Biochemist: The starting design is an 82-residue minibinder against a cell wall protein from the Colletotrichum destructivum species complex.

Target: MRAFLVLSSLVLNVALAAPSNEIRKRDVVTIQNAIVTVSTAASNLDIAIRTLSTDPRSAEPLVPAVMDIEFALTQARTDILPTQSISIAEAVNLQTAADTLTKSLKIMVMSSMLQRQALDQLGMTPMLLMSFMNQNMLSAALSQAIVSKVPAEGISNAAFALGGARGAVNMGILSLSNAPLVMPANMTPPPPPPAPQQPAPPPAPENPQQPPPQQPPPQQPAPPAAGATATGQGQGQGQAAPQENPASSAITADTNTTAS

Starting design: SLSKEEAKAKVKEIRVELADLRKQVKRLKANPDLSDEDRDNVADGEKFLEKQEFNVKSIPPSQVLQLANPADQLRSYLDLFD

The two are predicted to dock like this:
Amino acid sequence: MRAFLVLSSLVLNVALAAPSNEIRKRDVVTIQNAIVTVSTAASNLDIAIRTLSTDPRSAEPLVPAVMDIEFALTQARTDILPTQSISIAEAVNLQTAADTLTKSLKIMVMSSMLQRQALDQLGMTPMLLMSFMNQNMLSAALSQAIVSKVPAEGISNAAFALGGARGAVNMGILSLSNAPLVMPANMTPPPPPPAPQQPAPPPAPENPQQPPPQQPPPQQPAPPAAGATATGQGQGQGQAAPQENPASSAITADTNTTAS
Amino acid sequence: SLSKEEAKAKVKEIRVELADLRKQVKRLKANPDLSDEDRDNVADGEKFLEKQEFNVKSIPPSQVLQLANPADQLRSYLDLFD
Repeated sequence: MRAFLVLSSLVLNVALAAPSNEIRKRDVVTIQNAIVTVSTAASNLDIAIRTLSTDPRSAEPLVPAVMDIEFALTQARTDILPTQSISIAEAVNLQTAADTLTKSLKIMVMSSMLQRQALDQLGMTPMLLMSFMNQNMLSAALSQAIVSKVPAEGISNAAFALGGARGAVNMGILSLSNAPLVMPANMTPPPPPPAPQQPAPPPAPENPQQPPPQQPPPQQPAPPAAGATATGQGQGQGQAAPQENPASSAITADTNTTAS
Repeated sequence: SLSKEEAKAKVKEIRVELADLRKQVKRLKANPDLSDEDRDNVADGEKFLEKQEFNVKSIPPSQVLQLANPADQLRSYLDLFD
């Protein structure tokens, strides 16, 4: 059994310097694994779409899942580009992975169509549409990279098998670009305002705490700059006398006379 | 926007395609060889078909044409399981 460990070390070294035949076997596995990784990311995005509900928190997994499939597509091309060309027999081994990718993408797209109302209500439709547009471009680039590794006599079959993946994403783009009637997002009872991130639009009008009034309500001075100057001319009138008392009013803000 | 007559004609074409898709769904549901996952996927296709069948019957033709999902997408999906 020591000889086995020694042979394992030698095999690893030989594999690194191996003839191109062993490099191609490793390269086929690299291409296959890249495709499977994209399929897994598509299945994860499918789950994130299927779990959408009227609860805004249900959308939390969607952004990471979108980022993950776009990264997986980009990384797959990056992993495939440096591989060597493969044989026809090896290209046939990729067919199942390519068909699985197309299936995963079509299932994901169907889920987006079934969940269109939830997507629209949560305001997530534009983001998912943008992702499908990115996935379309990335899938095209991935397909070109894979086809570049296939011998000439296999190119038509490889291009056809991979065209299904891009076609699936294109159907999602078409679906999300054509809007059904949108239901209002407030199917739940309108609670007090979600106020959270409404800096731009005024909140629900019934919000009891108005936005920070630019004009702090607290003021006796509230009037001064405006018609409340009535206080201005009448400021010496009664008001000062009553409250602050003379002391304040009599403080002869005369000091302020120099302000002029 | 389409004329009223053009909209009605396009909706009639959609009804024919939905009828064909209904036949495809029935065939797929009867297939004993589907995995449990693929049975669920066919059921999702049927849910989408039911929504389109309801919409075609229930809303004006011009609004039907605003629906986002052509029958070709559903056929391409169901063909995965056929």

How does it sit?

Structural biologist: All structures and binding effects here are model predictions, not experimental findings. Binder helices 2 and 3 cover a hydrophobic patch with charged edges. From helix 2, F48 lies against target M110, M113 and L114, while D38 and D44 form salt bridges with target K103 and R50, respectively. From helix 3, Q73 meets target M113 and M171, and Y77 rests on target K106, I107 and M110. This design is our incumbent, the running best against which a trial is judged.

Biochemist: What does L67R+A68V do in helix 3?

Structural biologist: It is predicted to bind far worse. Originally, binder A68 sits against target S175 and N178, and binder L67 grazes N178. The variant cannot be placed reliably, so crowding by the branched valine is only a guess, and neither mutation can be singled out.

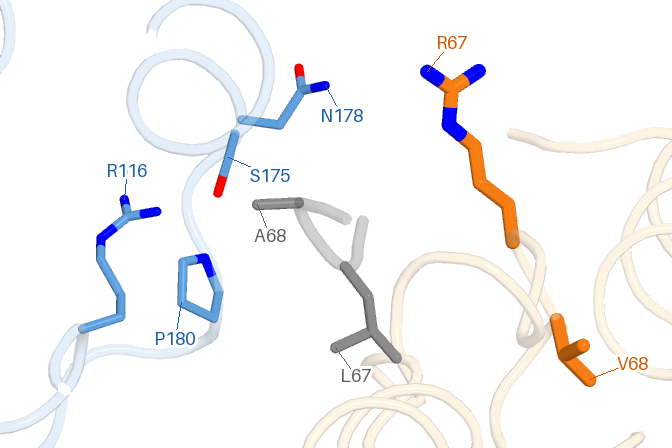
L67R+A68V overlaid on the earlier pose near target S175 and N178, with old side chains gray, new ones orange and target residues blue. Dashes in these pictures mark polar contacts in a single prediction; the text counts only contacts that most of the models share.

Biochemist: And K47E+Y77H?

Structural biologist: The modelled interface deteriorates sharply, leaving no trustworthy pose. Histidine offers less surface to target K106, I107 and M110, while glutamate reverses a charge beside target L114. Either could contribute.

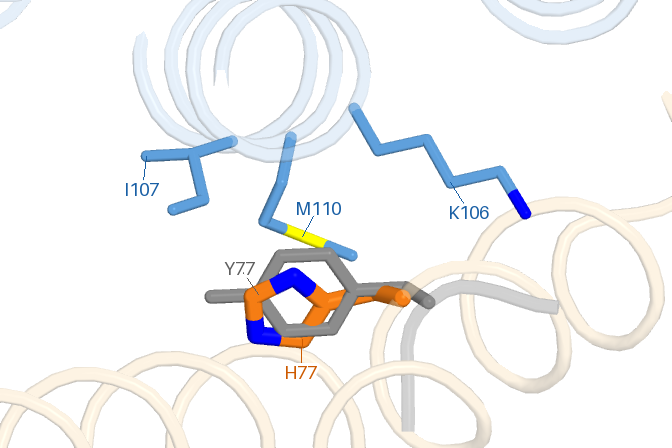
Y77H overlaid on the earlier pose, with target K106, I107 and M110.

Biochemist: What about K47I+Y77R?

Structural biologist: That pair is predicted to destabilize the complex greatly. The binder sits differently, with its I47 against target T102, K103 and K106 and its R77 lacking a lasting partner. Arginine may be poorly suited to the tyrosine's largely nonpolar site.

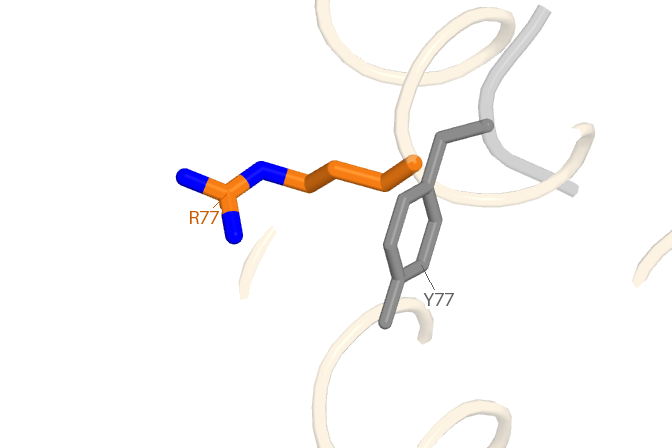
Y77R, with the old binder overlaid on the new pose.

Biochemist: How does Q52L fare in helix 2?

Structural biologist: It is predicted to bind far better and becomes the incumbent. The glutamine has no consistent target contact, whereas leucine reaches L181 in a target loop as the pose shifts. Pairing these hydrophobic side chains plausibly helps the binder settle against the loop.

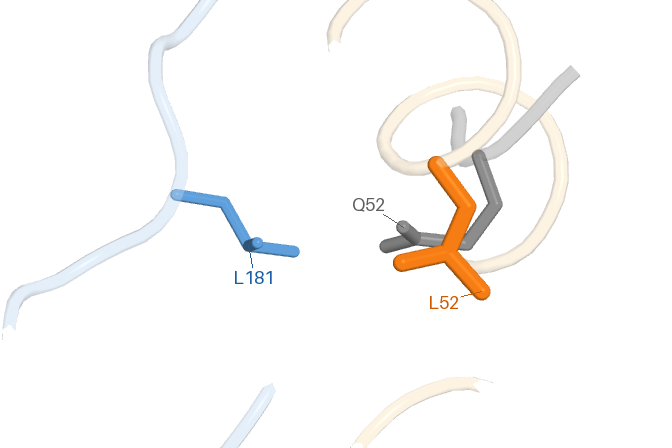
Q52L beside target L181.

Biochemist: With L52 in place, what does D44L do?

Structural biologist: The modelled interface deteriorates. Leucine keeps contact with target L114 and adds M110, but gives up the salt bridge to R50. Binder I59 also leaves target V182. New contacts elsewhere, including a hydrogen bond from binder N41 to R50, apparently fail to compensate in this background.

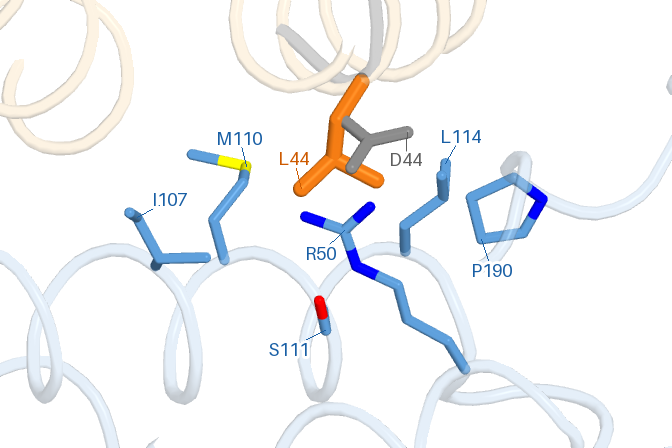
D44L in an overlay on the new pose, with target R50, M110 and L114.

Biochemist: And K51Y, further along helix 2?

Structural biologist: Predicted binding is about the same, so the incumbent stays. Lysine hydrogen-bonds to the backbone of target L114 and touches M183. Tyrosine instead lies against L114, M183 and M187, perhaps an even exchange of polar bonding for packing.

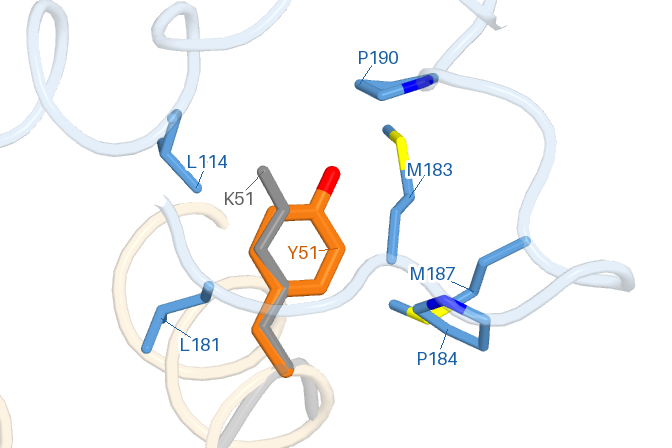
K51Y in an overlay on the new pose, with target L114, M183 and M187.

Biochemist: What happens with P70Y+Q73F in helix 3?

Structural biologist: The modelled interface improves, and both mutations join Q52L in the incumbent. Where proline has no regular partner, tyrosine reaches target M113, M171, S175 and L181. Phenylalanine loses glutamine's hydrogen bond to the target M171 backbone, but retains packing with M113 and M171 and adds K106, V109 and M110. Flexible methionines mould well around aromatic rings, which may explain the gain, though the credit cannot be divided. Some contacts lapse, including that of binder L52 with target L181.

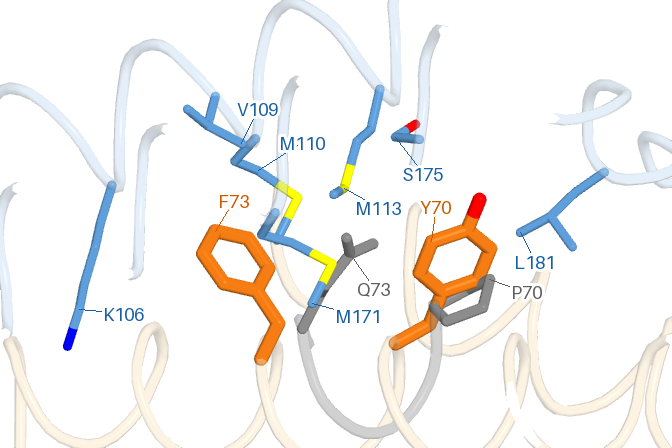
P70Y+Q73F among target V109, M110, M113, M171 and L181.

Biochemist: How does D44L behave on this incumbent?

Structural biologist: Here predicted binding is essentially unchanged. The salt bridge goes again, but leucine nestles against target R50, M110, S111, L114 and P190. That broader packing may offset the loss. The incumbent keeps D44.

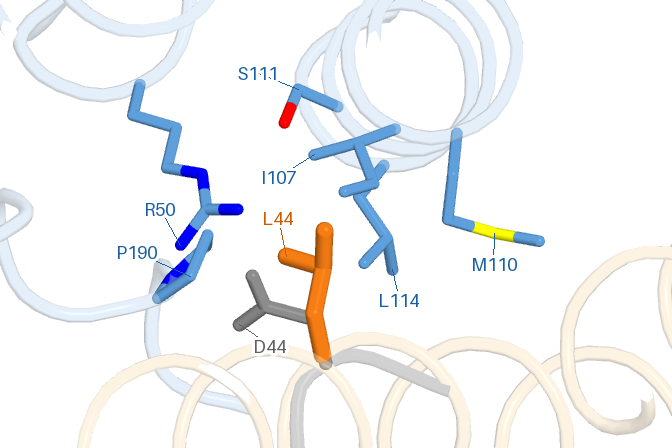
D44L in an overlay on the new pose, with target R50, S111, L114 and P190.

Biochemist: And K47I alone?

Structural biologist: It is predicted neither to stabilize nor to destabilize the complex. Lysine skims target L114 and M187, while isoleucine settles onto L114 in a shifted pose. This points toward Y77R as the trouble in the earlier pair, although the background differs.

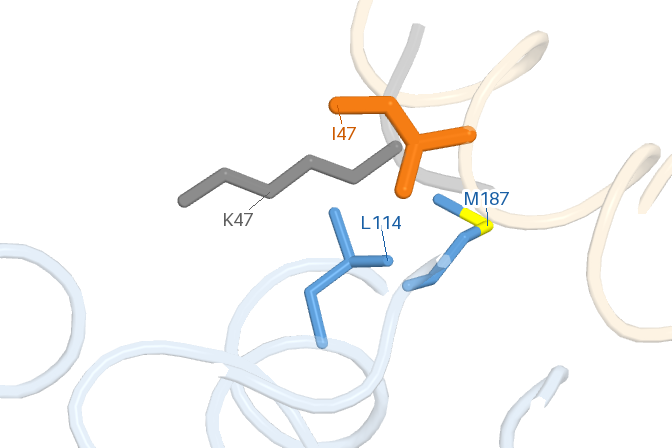
K47I near target L114 and M187.

Biochemist: What comes of N55F+L74R?

Structural biologist: The variant is predicted to bind far worse, with no dependable placement. Binder N55 lies against target L181 and V182 and hydrogen-bonds to the V182 backbone, which a phenylalanine side chain cannot do. L74R puts a charge near target M110. Either might be responsible.

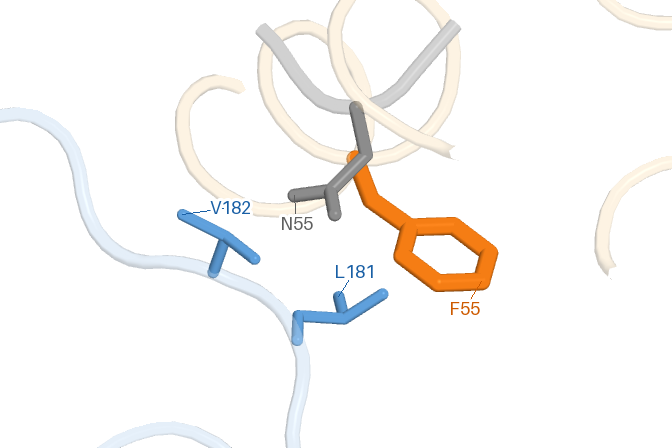
N55F overlaid on the earlier pose, with target L181 and V182.

Biochemist: How about E50W+L67F?

Structural biologist: The modelled interface holds level. Glancing contacts become fuller ones, tryptophan with target P184 and phenylalanine with target L181, yet extra bulk at these peripheral positions seems to add little.

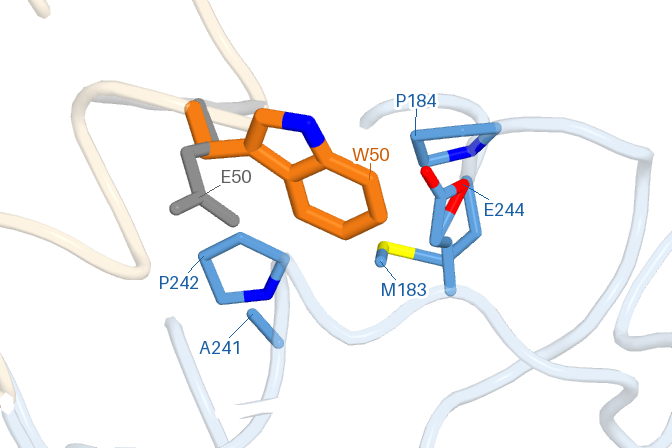
E50W in an overlay on the new pose, near target M183 and P184.

Biochemist: And N41I+K51M, both in helix 2?

Structural biologist: Expected binding stays much the same. Isoleucine drops the hydrogen bond to target R50 but still touches I107. Methionine keeps lysine's contacts with target L181 and M187, though not M183. The retained packing may be enough.

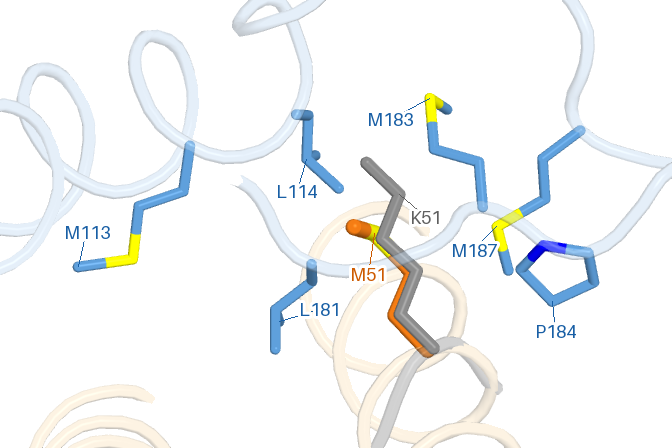
K51M with target L181, M183 and M187.

Biochemist: What does Y70L do?

Structural biologist: It makes little difference to predicted binding. Leucine holds target M113 and L181 while losing M171 and S175. A ring therefore seems optional at binder position 70, though the incumbent retains tyrosine.

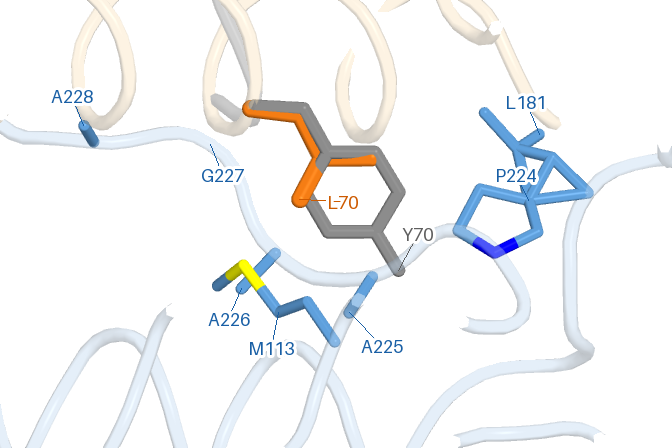
Y70L in an overlay on the new pose, with target M113 and L181.

Biochemist: And D44A?

Structural biologist: The complex is predicted to be about as stable. Alanine cannot pair with target R50 and only brushes M110 and L114. The salt bridge thus looks dispensable in this incumbent, even without leucine's packing to replace it.

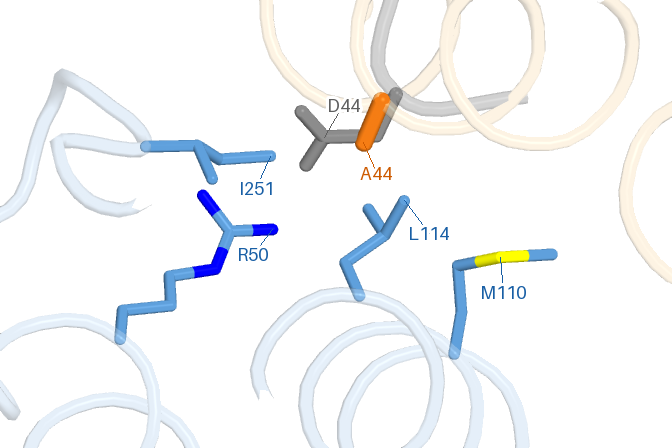
D44A near target R50, M110 and L114.

Biochemist: How does K51R compare?

Structural biologist: The modelled interface is no better or worse. Lysine lies along target L181, M183 and M187. Arginine touches L114 and M183 and hydrogen-bonds to the target backbone at M113 and L114, with no evident net benefit.

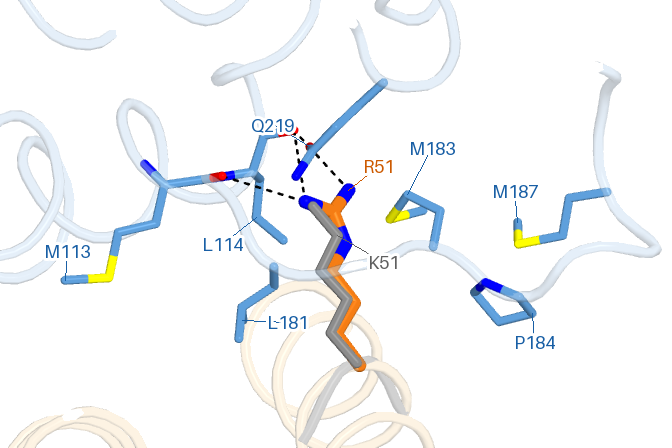
K51R with target M113, L114 and M183.

Biochemist: And the opposite charge, K51E?

Structural biologist: Again, predicted binding hardly moves. Glutamate keeps only the contact with target M183, so neither charge nor packing seems decisive at this position.

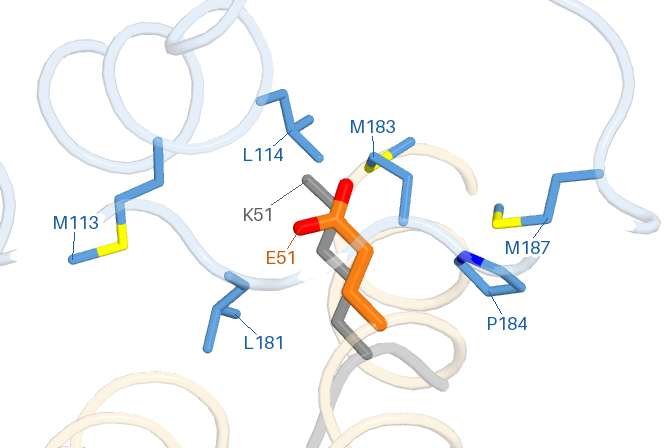
K51E near target L181, M183 and M187.

Biochemist: What about D44L+Y77H?

Structural biologist: This trial is predicted to bind about as well as the incumbent. The pose shifts, and leucine trades the salt bridge for packing with target R50, M110 and S111. Histidine keeps target I107 and M110 but loses K106, while binder K47 gains a hydrogen bond to target T188. Histidine is tolerated here, so the K47E+Y77H result may reflect the glutamate or the weaker starting interface.

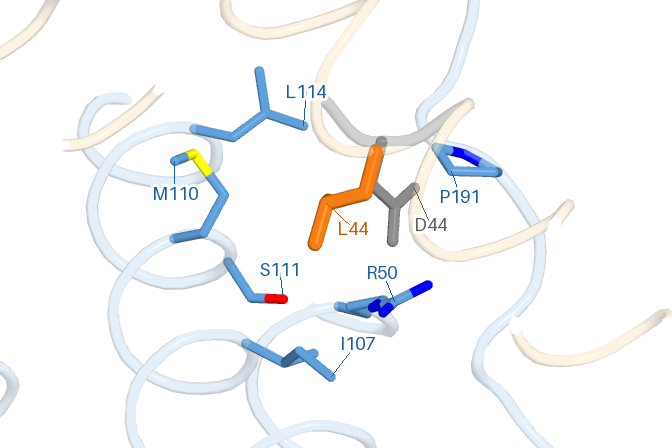
D44L in an overlay on the new pose, with target R50, M110 and S111.

Biochemist: Which design ranks best overall?

Structural biologist: The one carrying Q52L+P70Y+Q73F, which has a confidently modelled interface and is predicted to bind far better than the start.

Its sequence: SLSKEEAKAKVKEIRVELADLRKQVKRLKANPDLSDEDRDNVADGEKFLEKLEFNVKSIPPSQVLQLANYADFLRSYLDLFD

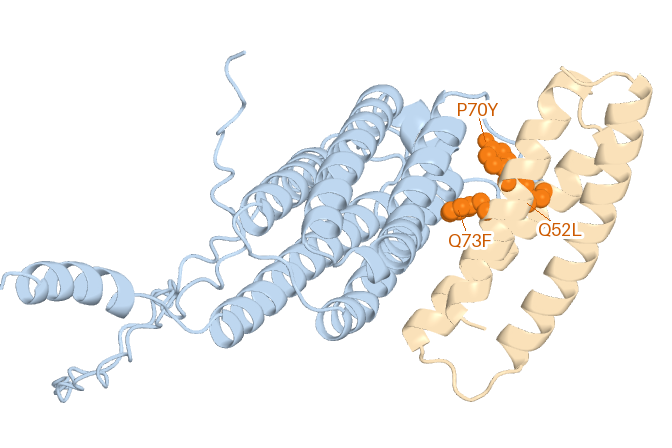
The whole complex, with the target pale blue, the binder pale orange and the Q52L+P70Y+Q73F side chains as orange spheres.

Biochemist: So what does this target want from a binder?

Structural biologist: The predictions favor large hydrophobic side chains over target I107, M110, M113, L114 and M171, supplied by binder F48, F73, Y77 and either tyrosine or leucine at 70. Near the target loop around L181, they favor binder L52, although its direct contact does not persist, and the best design keeps N55 with its backbone hydrogen bond. Binder D38 and D44 pair with charges at the rim, but D44 becomes replaceable once Y70 and F73 are present, and position 51 accepts varied chemistry.

The predictions disfavor the pairs that put arginine at binder 67, 74 or 77, as well as K47E+Y77H on the starting design, though none of these isolates a culprit. On balance, they favor covering the methionine-rich patch, preserving the hydrogen bond to the loop and keeping new charges away from the hydrophobic centre.